The starting design is a nanobody (VHH) modelled against an addiction module antitoxin from Pseudomonadota, possibly just one domain of it. Every structure and binding outcome here is a computer prediction, judged by how a model rates the interface.

Target sequence: MPELEWSPKARAELLALIEYIADENPDAAQHLKDDIEVKAAKLPEHPKLYREGRVAGTREMIVTANYIVVYKETDAAVRILNVIHAAMQWPPV

Starting nanobody: QVQLAESGGGLVQPGGSLRLSCSASGGFSGIDVVGWYRQAPGKQRELVASIAFYLNNATNYADSVKGRFTISRDNVEKRVYLEMNNLKPEDTAVYYCNASGLEDDYWGQGTQVTVSS

This is the structural model for those sequences.
Amino acid sequence: MPELEWSPKARAELLALIEYIADENPDAAQHLKDDIEVKAAKLPEHPKLYREGRVAGTREMIVTANYIVVYKETDAAVRILNVIHAAMQWPPV
Amino acid sequence: QVQLAESGGGLVQPGGSLRLSCSASGGFSGIDVVGWYRQAPGKQRELVASIAFYLNNATNYADSVKGRFTISRDNVEKRVYLEMNNLKPEDTAVYYCNASGLEDDYWGQGTQVTVSS
């Protein structure tokens, strides 16, 4: 089975997002976290499911209207690189 | 329902400075990211700068404005600013404030910035 890897940066971005939303709306934060994890768990079996990303070699999984998970396929796995808001500059400078 | 108001646009000579301001009715409650966008005649709207509230006010800039523009947040006044220095004719555009949350997306009506001698 192909593996799913989360980069340290992507984990930090997910945590920051979930903590931010949870401060005012814990249920929305939990639903978003669960949705991201469920969708990401499917990527090893379907690594080309989502469109090619703005950075060459990556793809972008749309989670909500405004949140995107950036990932790439590796030799043995799918690696989650970032969790970004669609209104943010991507790629960063 | 959030209403955004931009101000601070105008006519300025090359090399000049302007400070744009964006305010939101009821403050920025429920907003994760504020961005400044611009649209020049005949061109697509482009992101200029953003500030990510959910990432401890981390900022990002388009390459074309980096080092010249600064986005910042004032929590006391409930405003987001775009400080524009060393303005060039190619910065001429209508500038829009965008405020985005989890699903919500709000736009201001825009403020004109014109850089001309």
């Amino acid at each position: 089975m192909p593996e799913l890897e989360w980069s340290p940066k992507a984990r930090a971005e997910l945590l920051a997002l979930i903590e931010y939303i949870a401060d005012e709306n814990p249920d929305a934060a939990q639903h978003l976290k669960d949705d991201i994890e469920v969708k990401a768990a499917k990527l090893p079996e379907h690594p080309k499911l989502y469109r090619e990303g703005r950075v060459a070699g990556t793809r972008e999984m749309i989670v909500t209207a405004n949140y995107i998970v950036v990932y790439k396929e590796t030799d043995a796995a799918v690696r989650i690189l970032n969790v970004i808001h669609a209104a943010m500059q991507w790629p960063p400078v | 329902q959030v209403q955004l108001a931009e101000s601070g646009g105008g006519l300025v000579q090359p090399g000049g400075s302007l400070r744009l301001s964006c305010s939101a009715s009821g403050g920025f409650s429920g907003i994760d990211v504020v961005g400044w966008y611009r649209q020049a005649p005949g061109k697509q709207r482009e992101l200029v700068a953003s500030i990510a509230f959910y990432l401890n006010n981390a900022t990002n800039y388009a390459d074309s404005v980096k080092g010249r523009f600064t986005i910042s947040r004032d929590n006391v006044e409930k405003r987001v600013y775009l400080e524009m220095n060393n303005l060039k004719p190619e910065d001429t555009a209508v500038y829009y404030c965008n405020a985005s949350g989890l699903e919500d997306d709000y736009w201001g009506q825009g403020t004109q910035v014109t850089v001309s001698s």

Numbering is sequential along each chain, with no antibody scheme applied. The nanobody's CDR1 and CDR2 meet helical Tyr20 and strand residues Tyr67 and His85 of the target. CDR3 runs along the target's Thr64 to Asn66 loop, hydrogen bonding largely through its backbone, while CDR2 and the framework touch a second target loop around Met88. Each mutant is built on the best design so far and compared with it.

## Mutant 1: position 54

With threonine in place of Tyr54 in CDR2, predicted affinity falls. The tyrosine lies against the target's Leu17, Tyr20, Tyr67, His85 and Met88 and hydrogen bonds to the His85 backbone. Threonine yields no reliable pose, probably because so short a side chain cannot span this largely hydrophobic site. Tyr54 stays.

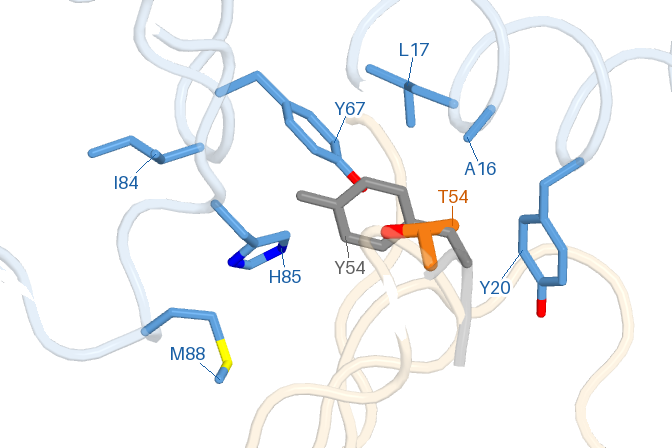
Threonine (new, orange) in place of Tyr54 (old, gray), with target residues including Leu17, Tyr20 and His85 in blue. Here and below, any dashes link polar atoms that lie close in one sampled model; only those that persist from model to model count as bonds in the text.

## Mutant 2: position 54

Tryptophan in place of Tyr54 is predicted to improve binding. The indole keeps the tyrosine's packing partners and also reaches Glu13 and Ala16 on the target helix. The bond to His85 goes, as does some packing elsewhere, but the binder's Leu102 gains a backbone-to-backbone hydrogen bond with target Asn66. Broader aromatic coverage seems to outweigh the losses, and Trp54 is carried forward.

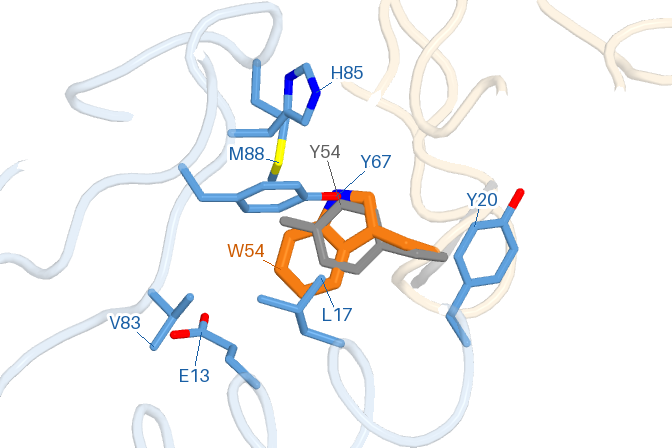
Tryptophan in place of Tyr54, with target Glu13, Leu17, Tyr20 and Tyr67.

## Mutant 3: positions 32 and 105

Leucine in place of Asp32 in CDR1, together with asparagine in place of Asp105 in CDR3, ranks better. Leucine still packs against the target's Tyr20 and Tyr67 but cannot make the aspartate's hydrogen bond to Tyr67, which now bonds with the binder's Trp54. Asn105 hydrogen bonds to target Asn66, where the aspartate had no lasting contact.

Taking a charge away from two aromatic rings could help, and so could the new polar contact. Neither replacement is tested alone, so the credit cannot be divided. Both are kept.

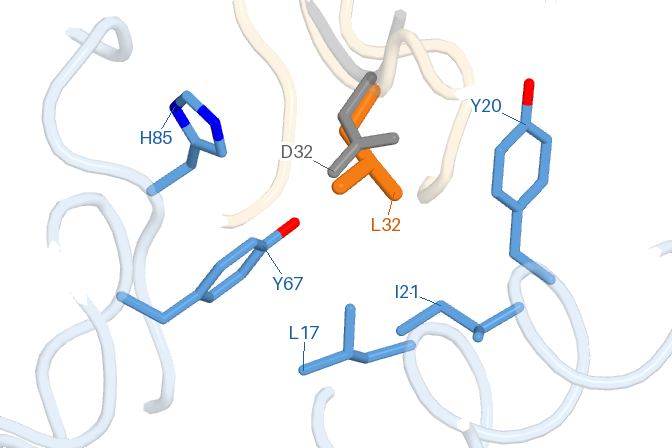
Leucine in place of Asp32, with target Tyr20, Ile21 and Tyr67.

## Mutant 4: position 33

Asparagine in place of Val33 in CDR1 leaves predicted affinity about the same. Valine touches the target's His85 and Ala87, asparagine only His85. The binder's Ser100 gains a hydrogen bond to His85, while Trp54 loses its packing on His85 and Met88. These and other shifts may simply cancel, and Val33 remains.

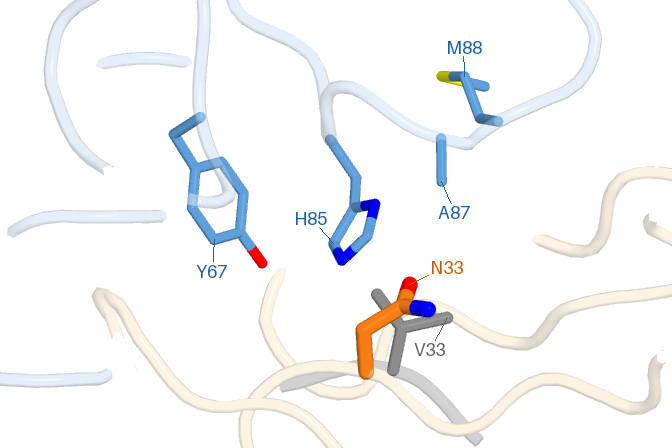
Asparagine in place of Val33, with target His85, Ala87 and Met88.

## Mutant 5: positions 30 and 53

With serine in place of Gly30 in CDR1 and valine in place of Phe53 in CDR2, predicted affinity falls sharply. Beforehand, the glycine backbone hydrogen bonds to target Glu24 and the phenylalanine rests on target Tyr20. The mutant has no dependable pose. Serine may restrict the loop's shape, or valine may miss the ring contact. Both are dropped.

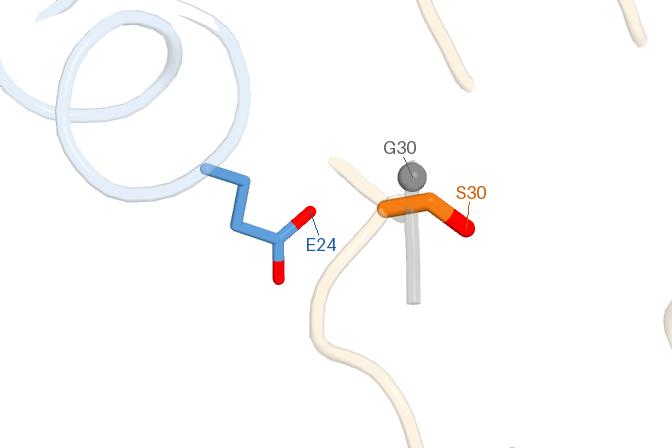
Serine in place of Gly30, with target Glu24.

## Mutant 6: position 100

Asparagine in place of Ser100 in CDR3 is far inferior by the score and is discarded. Serine only grazes the target's Asn66, His85 and Ala87, yet the model cannot place the mutant with confidence. A light contact may still sit in a space too tight for a larger group.

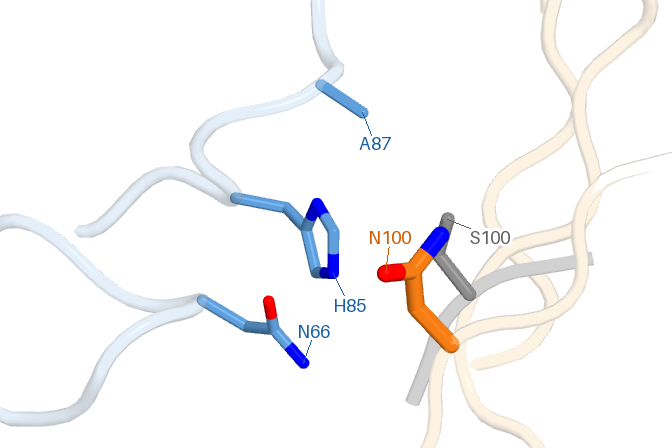
Asparagine in place of Ser100, with target Asn66, His85 and Ala87.

## Mutant 7: position 32

Tyrosine in place of the binder's Leu32 ranks far worse. Leucine fits against the target's Tyr20 and Tyr67, whereas tyrosine leaves no convincing pose. Another ring might look attractive beside two aromatics, but it is probably too long and rigid here. Leucine is retained.

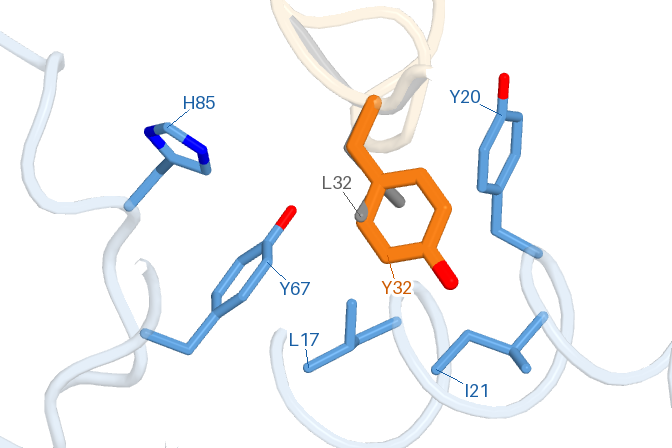
Tyrosine in place of the binder's Leu32, with target Tyr20 and Tyr67.

## Mutant 8: positions 31 and 33

Tyrosine in place of Ile31 plus serine in place of Val33, both in CDR1, is predicted to impair binding greatly. Ile31 offers a backbone hydrogen bond to target Tyr20, and Val33 packs on His85 and Ala87. The pair gives no trustworthy pose and is rejected. Since polar asparagine is tolerated at 33, the bulky tyrosine is a suspect, though an unproven one.

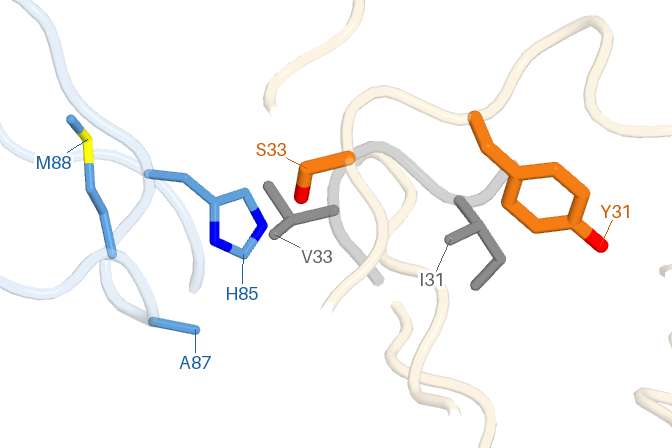
Serine in place of Val33 and tyrosine in place of Ile31, with target His85, Ala87 and Met88.

## Mutant 9: positions 32 and 102

Valine in place of the binder's Leu32, with isoleucine in place of Leu102 in CDR3, is far inferior by the score. Leu102 packs against the target's Ile21, Leu32 and Tyr67, and its backbone bonds to Thr64 and Asn66. The binder's Leu32 also leans on Tyr67. Both replacements are hydrophobic but branch closer to the backbone, and that change of shape at either site could explain why no firm pose emerges. Both leucines stay.

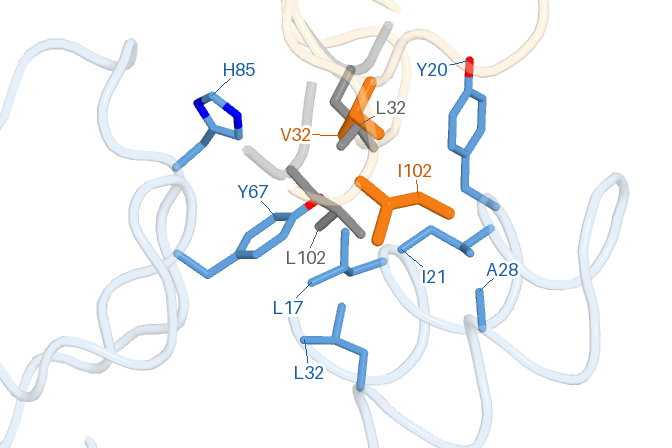
Isoleucine in place of Leu102 and valine in place of the binder's Leu32, with target Ile21, Leu32 and Tyr67.

## Mutant 10: position 103

With tyrosine in place of Glu103 in CDR3, predicted affinity falls steeply. Glutamate packs on the target's Thr64 and Ala65 and hydrogen bonds to the Ala65 backbone. Tyrosine keeps only the Thr64 contact, and neighbouring Leu102 loses its backbone bond to Asn66. This suggests that Glu103 helps align CDR3 with the target loop, and it stays.

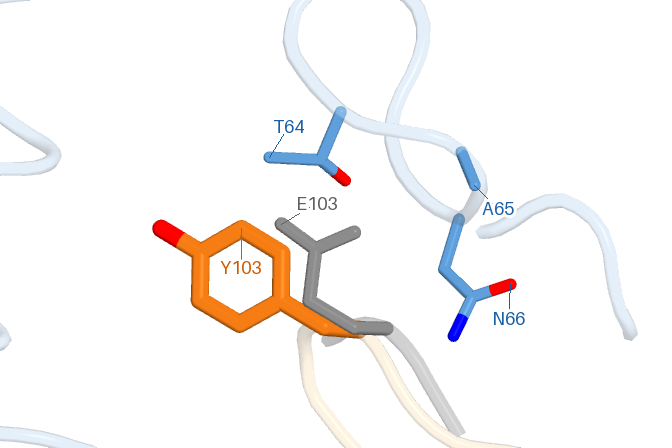
Tyrosine in place of Glu103, with target Thr64, Ala65 and Asn66.

## Mutant 11: position 32

Tryptophan in place of the binder's Leu32 ranks much worse and is set aside. Leucine's fit against target Tyr20 and Tyr67 gives way to an uncertain pose. Together with the tyrosine result, this points to a site with too little room for a large ring.

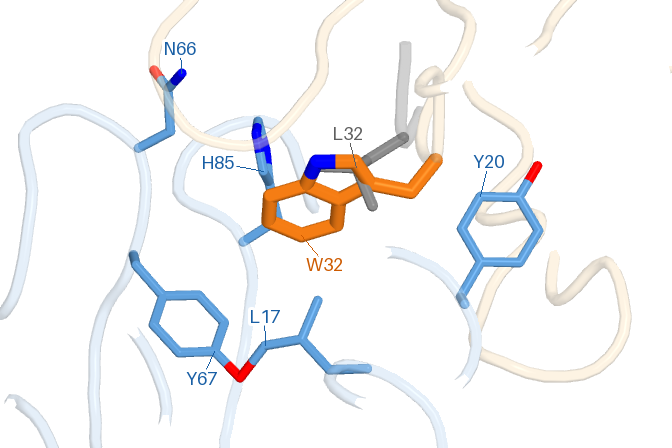
Tryptophan in place of the binder's Leu32, with target Leu17, Tyr20 and Tyr67.

## Mutant 12: positions 53 and 102

Isoleucine in place of Phe53 and phenylalanine in place of Leu102 are together predicted to impair binding severely. The pair removes the ring that meets target Tyr20 and adds one where leucine nestles among target Ile21, Leu32 and Tyr67. No reliable pose results. Lost ring packing or crowding could be responsible, and neither replacement is kept.

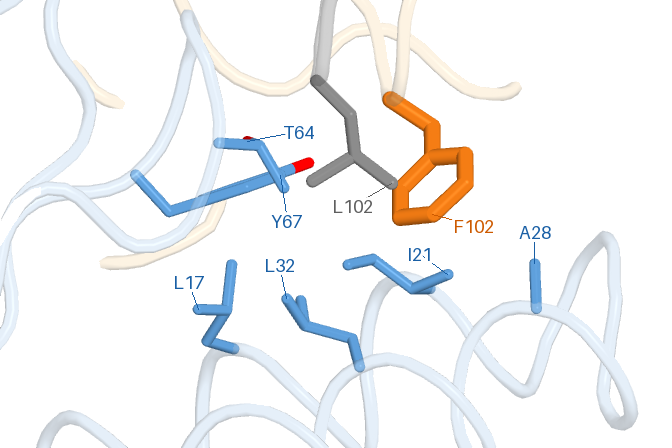
Phenylalanine in place of Leu102, with target Ile21, Leu32 and Tyr67.

## Mutant 13: position 53

Tyrosine in place of Phe53 is inferior by the score. Either ring packs on target Tyr20, and the added hydroxyl finds no target partner. Elsewhere, framework Asn60 loses a hydrogen bond to target Gln89 and the binder's Leu32 gains contact with target Leu17. These shifts do not clearly explain the drop. Phe53 remains.

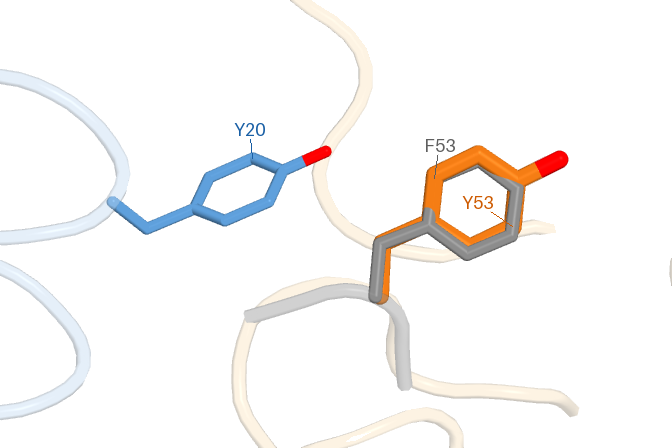
Tyrosine in place of Phe53, with target Tyr20.

## Mutant 14: position 104

Tyrosine in place of Asp104 in CDR3 brings a large fall in predicted affinity. The backbone hydrogen bond to target Asn66 survives, and the only contact lost is the packing of neighbouring Glu103 on target Ala65. That hardly accounts for so large an effect. Aspartate may support the loop's shape, and it is retained.

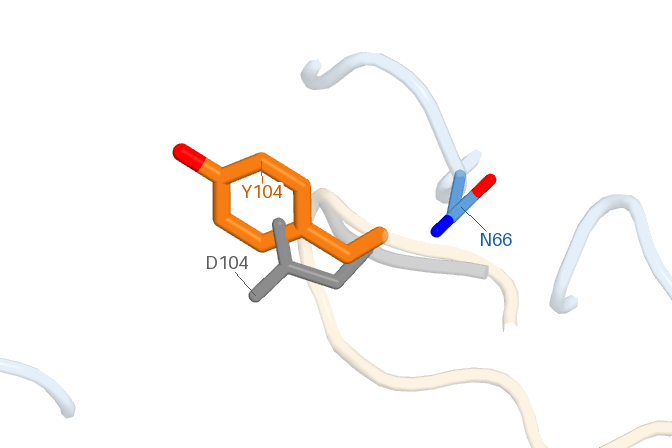
Tyrosine in place of Asp104, with target Asn66.

## Mutant 15: position 102

Tryptophan in place of Leu102 ranks far worse. Leucine combines packing on target Ile21, Leu32 and Tyr67 with backbone bonds to the adjacent loop, while tryptophan cannot be placed confidently. The indole probably overfills this pocket, so leucine stays.

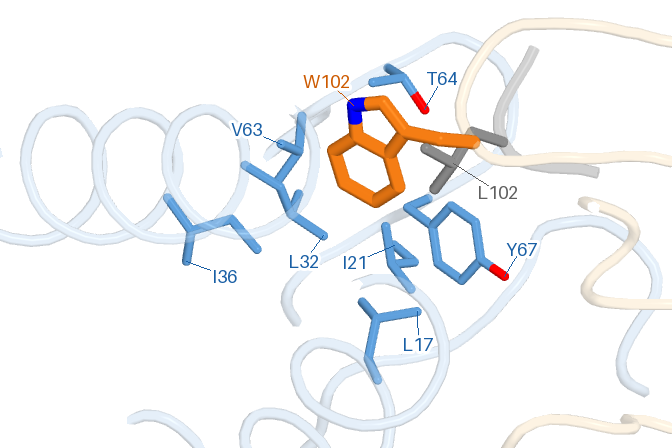
Tryptophan in place of Leu102, with target Ile21, Leu32, Val63 and Tyr67.

## Mutant 16: position 33

With alanine in place of Val33, predicted affinity rises greatly. Valine packs on the target's His85 and Ala87, whereas alanine only brushes His85 and Met88. The gains lie elsewhere: the binder's Leu47 and Ser50 now pack against Met88, and Ser50 hydrogen bonds to its backbone. Trp54 loses contact with His85 and Met88, and the binder's Ile31 loses its bond to Tyr20.

The smaller side chain plausibly lets the Met88 loop settle against the nanobody, room that the larger asparagine would not provide. Ala33 is carried forward.

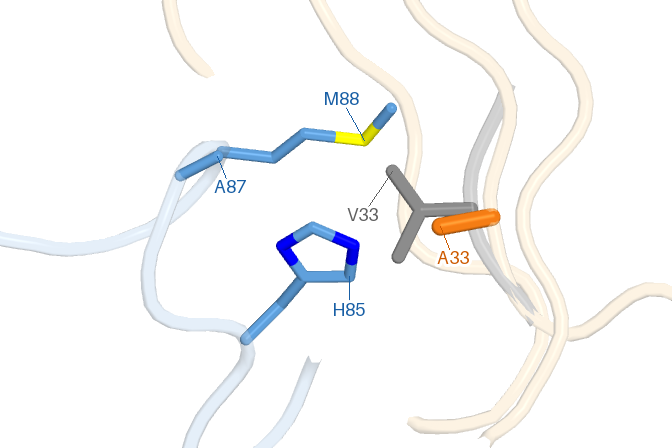
Alanine in place of Val33, with target His85, Ala87 and Met88.

## Mutant 17: positions 31 and 101

Glutamine in place of Ile31 in CDR1, with serine in place of Gly101 in CDR3, ranks about level. Position 31 still just skims target Tyr20, and position 101 keeps its backbone bond to target Asn66, so neither new side chain adds a contact. The binder's Ser29 loses a bond to Glu24 and its Glu103 stops packing on Ala65, at little apparent cost. The pair is not adopted.

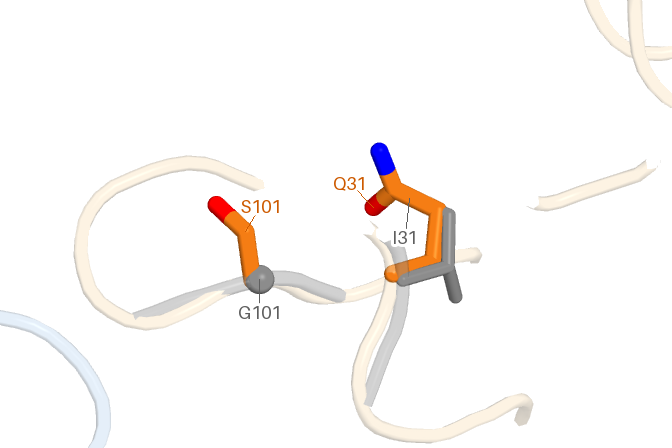
Serine in place of Gly101 and glutamine in place of Ile31, with no target residue near enough to be drawn.

## What this target wants

The best design overall is mutant 16, which carries Leu32, Ala33, Trp54 and Asn105. It ranks far better than the start, and its interface is predicted with confidence.

Final nanobody: QVQLAESGGGLVQPGGSLRLSCSASGGFSGILAVGWYRQAPGKQRELVASIAFWLNNATNYADSVKGRFTISRDNVEKRVYLEMNNLKPEDTAVYYCNASGLEDNYWGQGTQVTVSS

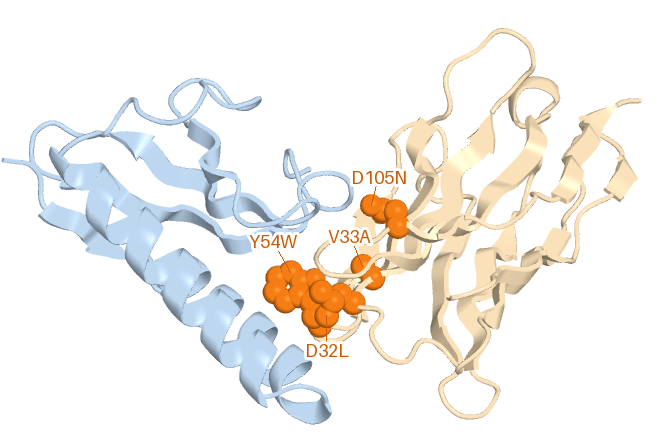
The whole final complex, with the target pale blue, the binder pale orange and side chains that differ from the start as orange spheres.

The predictions favor a hydrophobic cluster around the target's Tyr20 and Tyr67. Binder position 54 does best with a large aromatic, tryptophan, which reaches along the helix and hydrogen bonds to Tyr67. Beside it, phenylalanine suits 53, and leucine suits both 32 and 102. At 33, a small alanine appears to make room for target Met88 to meet the binder's Leu47, Ser50 and Asn98.

They also favor a CDR3 that hydrogen bonds along the target's Thr64 to Asn66 loop, using the backbone of positions 101, 102 and 104, a small serine at 100, glutamate at 103 and, less certainly, asparagine at 105.

The replacements to avoid, by these predictions, are large rings at 32 and 102, tyrosine at 53, 103 or 104, asparagine at 100 and a short side chain such as threonine at 54.